A proline juts from a loop of the MIP18 family-like domain-containing protein of Parvarchaeum, our target. Around it lie a second proline-bearing loop, rich in acidic residues, and a helix that presents a tyrosine. The binder facing this surface is a 121-residue nanobody.

Target sequence: MEIKVKEEDVIKGLKQCYDPEIPANIYDLGLVYKIEINGTEVNIVMTLTSPFCPVTDYLVEDIRGKVMDFSGATKVNIDITFDPPWTKDNMTDEARAELGI

Starting nanobody: QVQLQESGGGLVQAGGSLRLSCAASGTDSIIILEGWYRQAPGKEREFVAAIDINNIKHYADSVKGRFTISRDNAKNTVYLQMNSLKPEDTAVYYCAVLMLILTEGRYKVYWGQGTQVTVSS

The two are predicted to dock like this:
């Protein structure tokens, strides 16, 4: 069976991952800056609401697993950056409405 | 509901020692990581030390060799032994736990109320 990674399936995986402090998924929070798909390899550039090492490692592994499960990707690379820094303005209108802000 | 109870902060002279305690209760959820963070006035909260479910210990470079984290599983309590304290260690110290919440399928961080550590020169 040939696995073809689709961005929509990557996004489904990302929507299963939650910020440990804010009760919303990382995609709707606006934490994901870039998704690049090369065959079965997925490269994600994203940020965090705060740099919580070593909590960061657990979040990255959670994201990797869910993206692989939902998209069929064989390799997921996650690049955490704080430039530009995340602010609440990065949220989608849906996330803001659900959080009451 | 997870409850974190911190103790052991206070005022100490440089070169002295303090031992912080954090007791966790109120959940059947899986505790993945337990540790300490600190925040000085006007600065961002920073990592200090943590111990994971496999007993692997992590330390910030600024405290390595001076601070020791340990766990008493019988008391469900994590300790931070702080030796050779410096004025730069002055901060509010927060206990934090990272949990896997099985009913929600997500990781969640819980914070204590914080305990003040003041190191006088």
């Amino acid at each position: 069976m040939e696995i073809k990674v689709k961005e929509e399936d990557v996004i489904k995986g990302l929507k299963q991952c939650y910020d440990p402090e804010i009760p919303a998924n990382i995609y709707d929070l606006g934490l994901v800056y870039k998704i690049e798909i090369n065959g079965t390899e997925v490269n994600i550039v994203m940020t965090l609401t705060s740099p919580f090492c070593p909590v960061t490692d657990y979040l990255v592994e959670d994201i990797r697993g869910k993206v692989m499960d939902f998209s069929g990707a064989t390799k997921v690379n996650i690049d955490i950056t704080f430039d530009p820094p995340w602010t609440k303005d990065n949220m989608t209108d849906e996330a803001r409405a659900e959080l009451g802000i | 509901q997870v409850q974190l109870q911190e103790s052991g902060g206070g005022l100490v002279q440089a070169g002295g020692s303090l031992r912080l305690s954090c007791a966790a209760s109120g959940t059947d959820s899986i505790i993945i990581l337990e540790g300490w963070y600190r925040q000085a006035p006007g600065k961002e909260r920073e990592f200090v030390a943590a111990i994971d479910i496999n007993n692997i210990k992590h330390y910030a470079d600024s405290v390595k060799g001076r601070f020791t984290i340990s766990r008493d599983n019988a008391k469900n309590t994590v300790y931070l032994q702080m030796n050779s304290l410096k004025p730069e260690d002055t901060a509010v110290y927060y206990c934090a736990v990272l949990m896997l919440i099985l009913t929600e399928g997500r990781y969640k961080v819980y914070w204590g109320q914080g305990t003040q550590v003041t190191v006088s020169s």

Every structure and outcome here is a computed prediction, untested by experiment. Residues are numbered sequentially along each chain, without an antibody numbering scheme.

That proline is target P54, initially surrounded by binder L33, F47, A50 and H58. The nanobody's CDR3 loop reaches target Y18, D19 and P20 as well as the helix, while framework R45 and W111 hold target E21. Each mutant makes a pair of swaps in the best design so far.

## Mutant 1: H58Q/G105N

Binder H58 in CDR2 rests on target P54, and binder G105 in CDR3 hydrogen-bonds through its backbone to target K66. Consider H58Q/G105N, which is predicted to improve binding. Both swaps are carried forward. Q58 and N105 make the same contacts as their predecessors, so the contacts do not explain the gain.

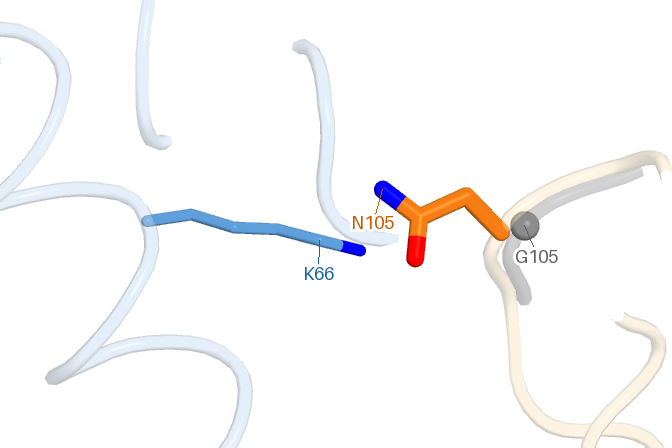
G105N beside target K66, with the old side chain gray, the new one orange and the target's residues blue. Each close-up shows one of several predicted models, with close polar atoms joined by dashes; the text counts only contacts that most of the models share.

## Mutant 2: L33M/V109R

Binder L33 in CDR1 touches target P54 and Y58. In CDR3, V109 touches target P20 and F52 and shares a backbone hydrogen bond with P20. The prediction is that L33M/V109R weakens binding greatly.

The nanobody adopts a different pose, with M33 against target F52 and F82, and R109 against target F52 and P54, bonding to the F52 backbone. A long, charged arginine may not fit the valine's nonpolar niche.

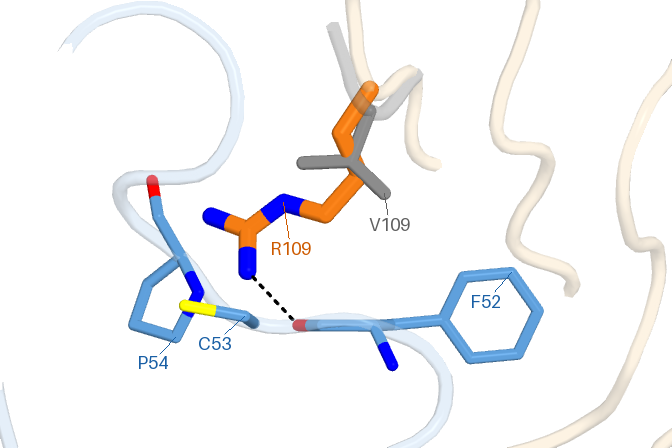
V109R with target F52, C53 and P54, the old binder laid onto the new pose.

## Mutant 3: R106L/Y107N

In CDR3, R106 lies against target Y18 and hydrogen-bonds to the target's D19 backbone, while Y107 meets target Y58 and D62. If R106L/Y107N is made, the nanobody is expected to bind far worse. It can no longer be placed reliably, perhaps because leucine lacks arginine's hydrogen-bonding group and asparagine covers less surface than tyrosine.

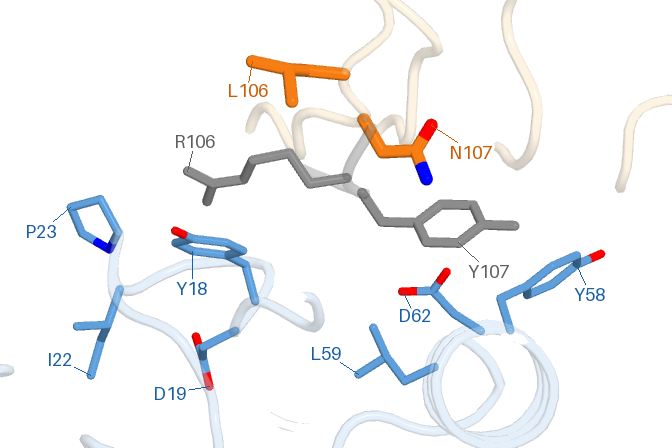
R106L/Y107N laid onto the earlier pose, near target Y18, D19, Y58 and D62.

## Mutant 4: D52N/Q58E

In CDR2, D52 grazes target Y58, and Q58 rests on target P54. D52N/Q58E on the binder: predicted binding sharply down against the best design so far. No dependable pose emerges. The pair relocates a negative charge within CDR2, which may matter even though shapes hardly change.

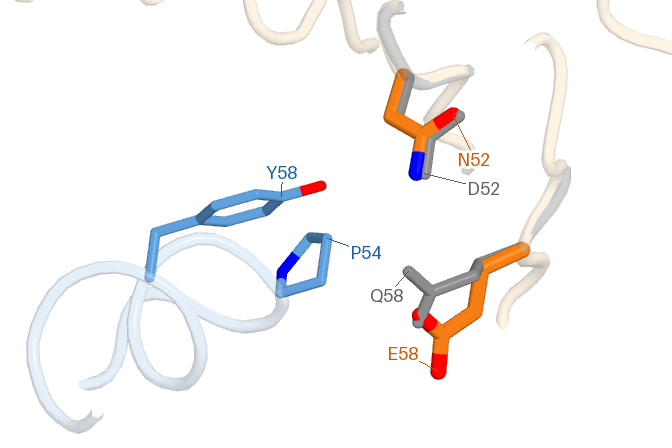
D52N/Q58E laid onto the earlier pose, near target P54 and Y58.

## Mutant 5: I56K/L100Y

Neither I56 in CDR2 nor L100 in CDR3 keeps up a contact with the target. Consider I56K/L100Y, which improves computed binding, so both swaps stay. The new residues make no lasting contact either. A lysine might complement the target's overall negative charge, but the contacts offer no explanation.

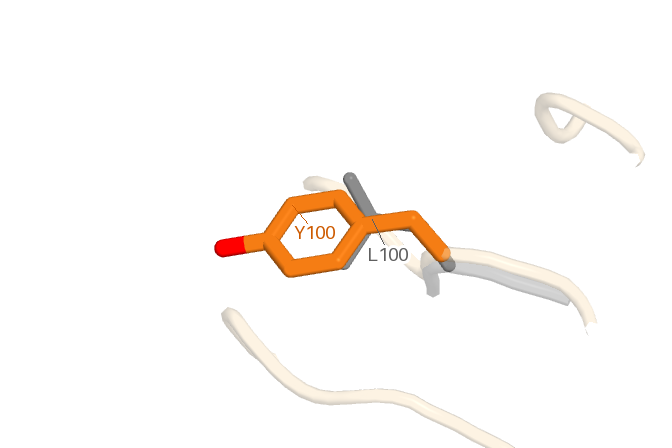
L100Y, with no target residue close enough to be drawn.

## Mutant 6: R106K/K108R

Binder R106 leans on target Y18, and binder K108 just brushes target P20. The expectation is that R106K/K108R weakens binding severely.

Both contacts survive, but elsewhere binder R45 loses its salt bridge to target E21, and binder F47 leaves target C53. Swaps that preserve charge may still shift how the framework sits.

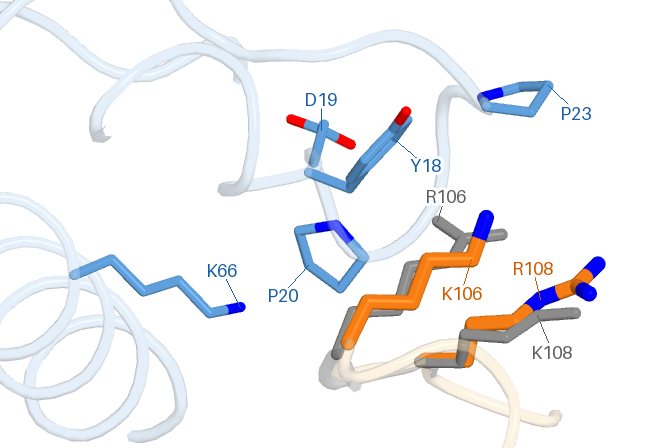
R106K/K108R with target Y18, D19, P20, P23 and K66.

## Mutant 7: L98Y/Y107I

In CDR3, L98 touches target V55 and Y58, while Y107 lies along target Y58, L59 and D62. If L98Y/Y107I is made, the nanobody is predicted to bind better. This becomes the best design so far.

Y98 spans target P20, P54 and V55, and I107 meets target P20, Y58 and L59. Binder D52 gains a hydrogen bond to target Y58, and binder Q58 gains one to the target's P54 backbone. Binder L33 trades target Y58 for V55, while binder Y37 releases target F52 and C53. The new ring plausibly helps by bridging both target loops, though the swaps cannot be credited separately.

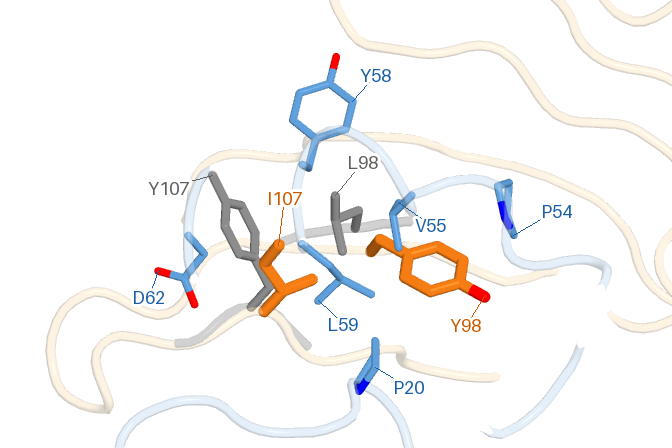
L98Y/Y107I among target P20, P54, V55, Y58, L59 and D62.

## Mutant 8: I32W/I107A

Binder I32 in CDR1 touches target Y58, and binder I107 sits among target P20, Y58 and L59. I32W/I107A on the binder: modelled binding down.

W32 reaches target V55, Y58 and L59, and binder Y100 gains hydrogen bonds to target D62 and K66. However, A107 only skims target D19 and P20, and binder W111 loses its bond to target E21. The added contacts apparently fail to repay those losses.

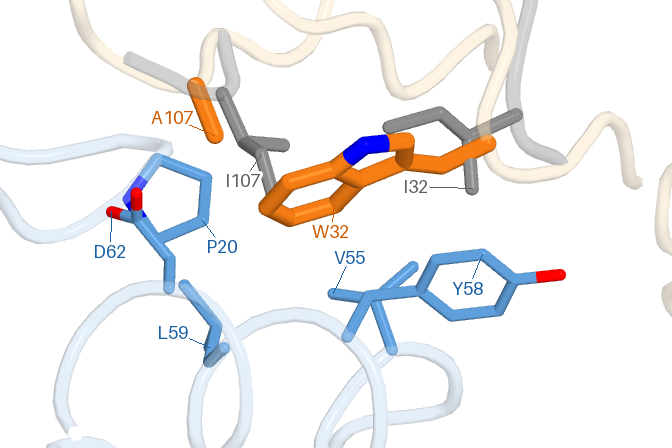
I32W/I107A with target P20, V55, Y58, L59 and D62.

## Mutant 9: L33A/D52R

Binder L33 covers target P54 and V55, and binder D52 hydrogen-bonds to target Y58. Consider L33A/D52R, which is predicted to worsen binding.

A33 retains only P54, while R52 bonds to that proline's backbone and forms a salt bridge with target D57. Binder A50 gains contact with the proline, but binder F47 and Q58 lose it, suggesting that the new bonds come at the expense of the surrounding fit.

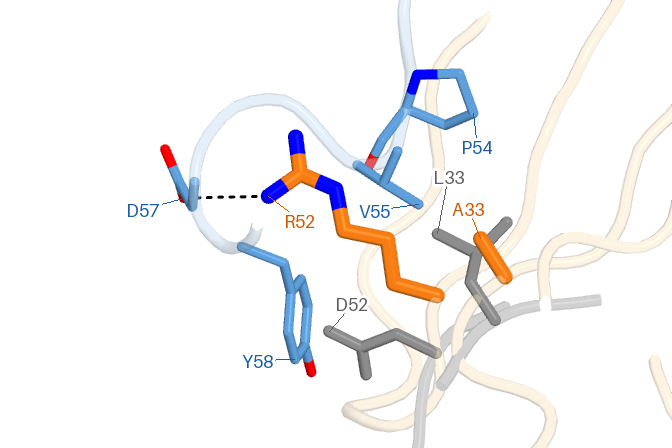
L33A/D52R with target P54, V55, D57 and Y58.

## Mutant 10: L33A/K108V

Binder L33 again starts against target P54 and V55, with binder K108 at the fringe of target P20. The prediction is that L33A/K108V leaves binding about unchanged, and the pair is not adopted.

Both new residues touch those partners only lightly. Binder I32, A50 and I53 pick up target V55, P54 and Y58 respectively, perhaps offsetting lost packing at binder Q58 and a lost hydrogen bond at binder R106. This hints that D52R is the costlier swap in the previous mutant.

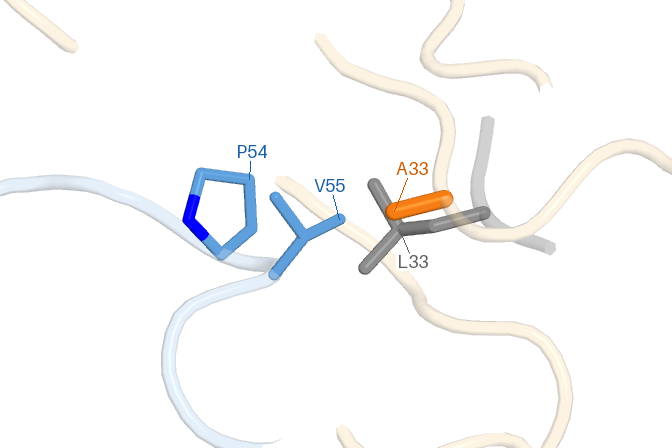
L33A beside target P54 and V55.

## Mutant 11: Y98F/I107G

Binder Y98 bridges target P20, P54 and V55, and binder I107 contacts target P20, Y58 and L59. If Y98F/I107G is made, the nanobody is expected to bind much worse.

F98 touches target V55 and Y58, leaving both prolines, and G107 scarcely reaches the target. Binder Q58 loses its bond to target P54, and binder V109 leaves target E21. The missing hydroxyl, the missing bulk or glycine's flexibility could each contribute.

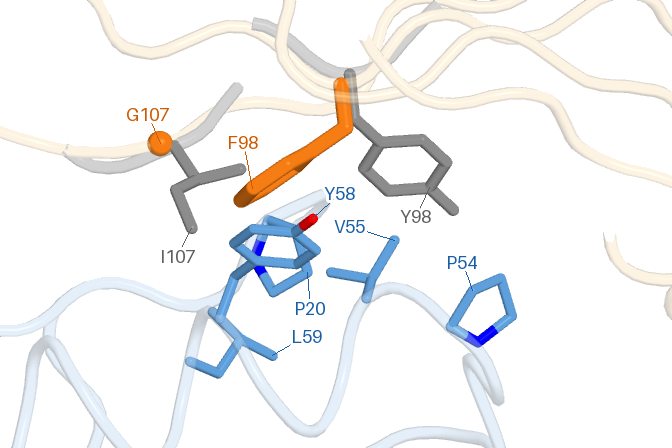
Y98F/I107G with target P20, P54, V55, Y58 and L59.

## Mutant 12: Y98V/R106Y

Binder Y98 lies across target P20, P54 and V55, while binder R106 holds target Y18 and D19. Y98V/R106Y on the binder: predicted binding far below the best design so far. The complex has no trustworthy arrangement. Valine is probably too short to span the loops, and tyrosine may not reproduce arginine's hydrogen bond.

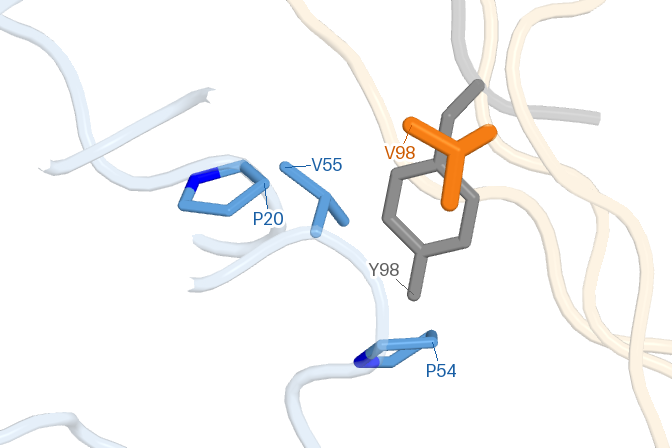
Y98V with target P20, P54 and V55.

## Mutant 13: I32T/D52N

Binder I32 and D52 both engage target Y58, through nonpolar contact and a hydrogen bond respectively. Consider I32T/D52N, which greatly worsens predicted binding. The nanobody's placement becomes uncertain, possibly because a more polar threonine and an uncharged asparagine loosen both holds on that tyrosine.

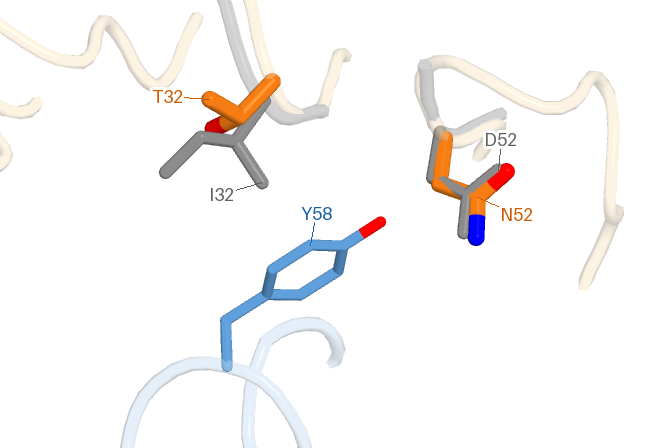
I32T/D52N laid onto the earlier pose, beside target Y58.

## Mutant 14: Q58E/K108P

Binder Q58 touches target P54 and bonds to its backbone, while binder K108 grazes target P20. The expectation is that Q58E/K108P weakens binding drastically. No reliable pose remains. Charged glutamate cannot donate a hydrogen bond to a backbone carbonyl, and proline may distort CDR3, so either could be responsible.

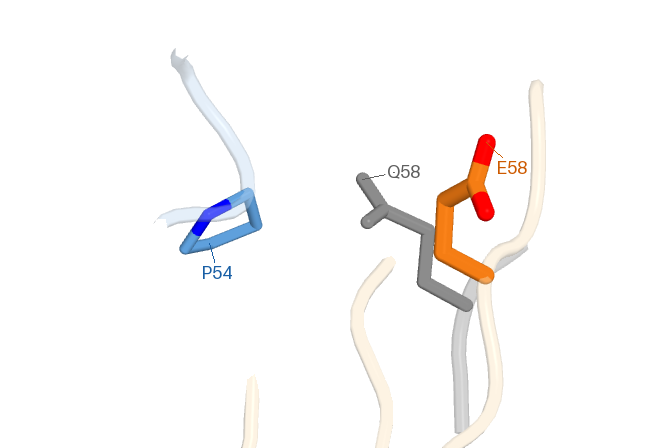
Q58E beside target P54.

## Mutant 15: R106Q/I107L

Binder R106 engages target Y18 and D19, and binder I107 nestles against target P20, Y58 and L59. If R106Q/I107L is made, the nanobody is predicted to bind worse.

Q106 keeps target Y18 without the D19 bond, L107 touches target V55 and L59, and binder W111 loses its bond to target E21. Side-chain reach and branching both seem to matter here.

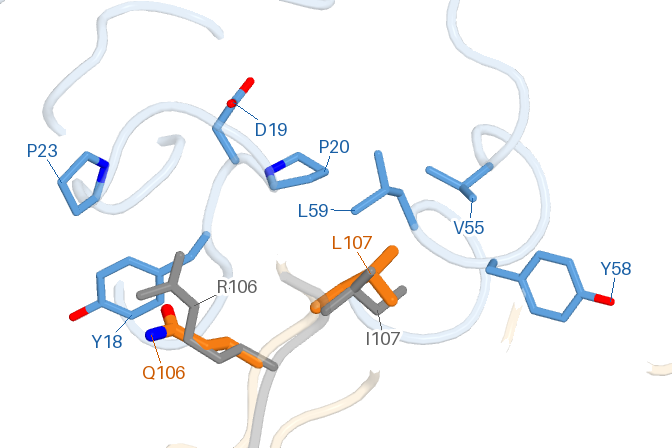
R106Q/I107L with target Y18, D19, P20, V55, Y58 and L59.

## Mutant 16: I32V/A50L

Binder I32 rests on target Y58, and A50 in CDR2 hardly reaches target P54. I32V/A50L on the binder: computed binding steeply down.

V32 keeps its contact, L50 presses on target F52 and P54, and binder Y37 regains F52. Binder F47 loses target P54, however, and binder D52 and Q58 lose their hydrogen bonds. The larger leucine may be crowding out its neighbours.

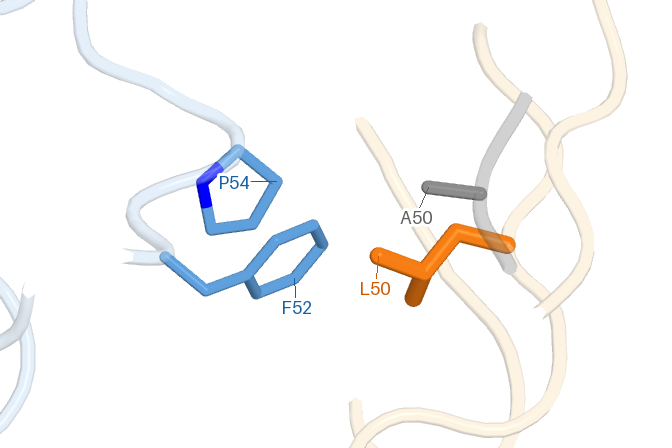
A50L with target F52 and P54.

## Mutant 17: R106Y/I107A

Together, binder R106 and I107 link target Y18, D19 and P20 to target Y58 and L59 on the helix. Consider R106Y/I107A, which is predicted to make binding far worse. No convincing pose is found, plausibly because adjacent CDR3 anchors are disturbed at once.

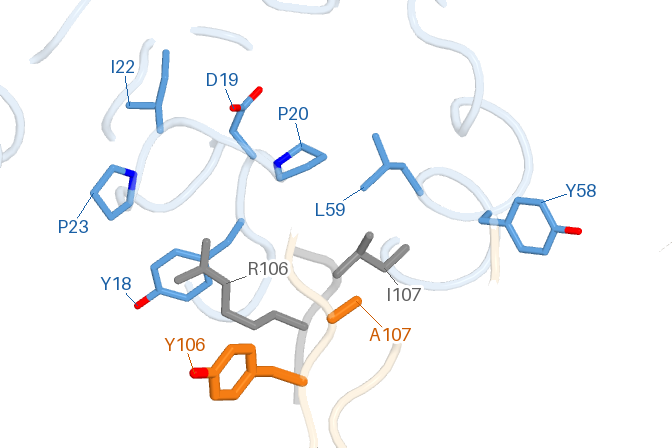
R106Y/I107A laid onto the earlier pose, near target Y18, D19, P20, Y58 and L59.

## Mutant 18: D52I/R106S

Binder D52 bonds to target Y58, while binder R106 touches target Y18 and bonds to D19. The prediction is that D52I/R106S weakens binding greatly. The pose is unresolved. Isoleucine's side chain cannot hydrogen-bond, and serine is probably too short to stand in for arginine.

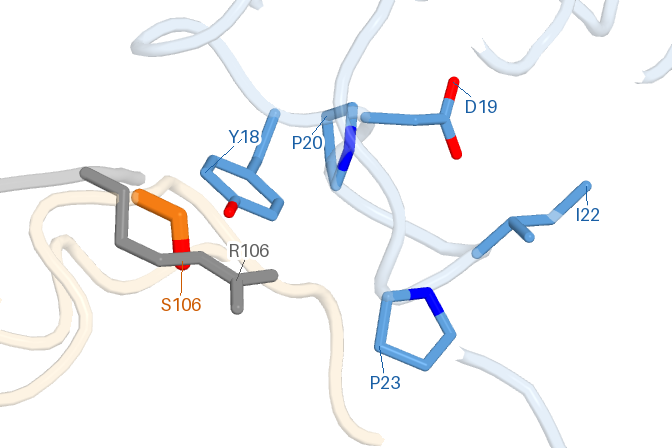
R106S with target Y18, D19, P20, I22 and P23.

## What this target wants

The best design overall is mutant 7, which carries I56K/H58Q/L98Y/L100Y/G105N/Y107I. Its interface is confidently modelled, and it is predicted to bind far better than the starting nanobody.

Final sequence: QVQLQESGGGLVQAGGSLRLSCAASGTDSIIILEGWYRQAPGKEREFVAAIDINNKKQYADSVKGRFTISRDNAKNTVYLQMNSLKPEDTAVYYCAVYMYILTENRIKVYWGQGTQVTVSS

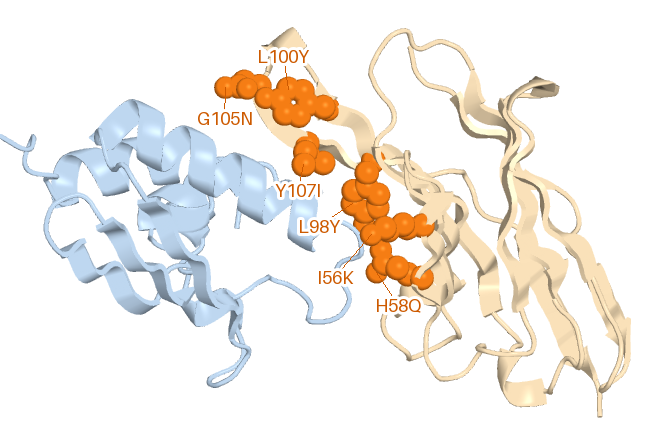
The final complex, with the target pale blue, the binder pale orange and side chains that differ from the start as orange spheres.

Because swaps come in pairs, preferences at single positions are inferences. The predictions favor close, largely nonpolar cover for target P20, P54 and the adjoining helix. On the binder, that means a tyrosine at 98 spanning both prolines, branched isoleucines at 32 and 107 against target Y58, and F47 and L33 around target P54, although alanine at 33 is tolerated in one pairing.

They also favor specific polar partners: binder D52 for target Y58, a neutral donor in binder Q58 for the target's P54 backbone, and the long binder R106 for target Y18 and D19. Framework R45 and W111 hold target E21, while the backbones of binder N105 and V109 bond to target K66 and P20.

The predictions disfavor every tested pair that replaces binder I32, D52 or R106, even conservatively. They likewise argue against shrinking binder Y98 or I107, adding bulk at 50, or placing glutamate at 58 or arginine at 109. Above all, they favor keeping the existing hold on target P20, E21, P54 and Y58 over new contacts that displace it.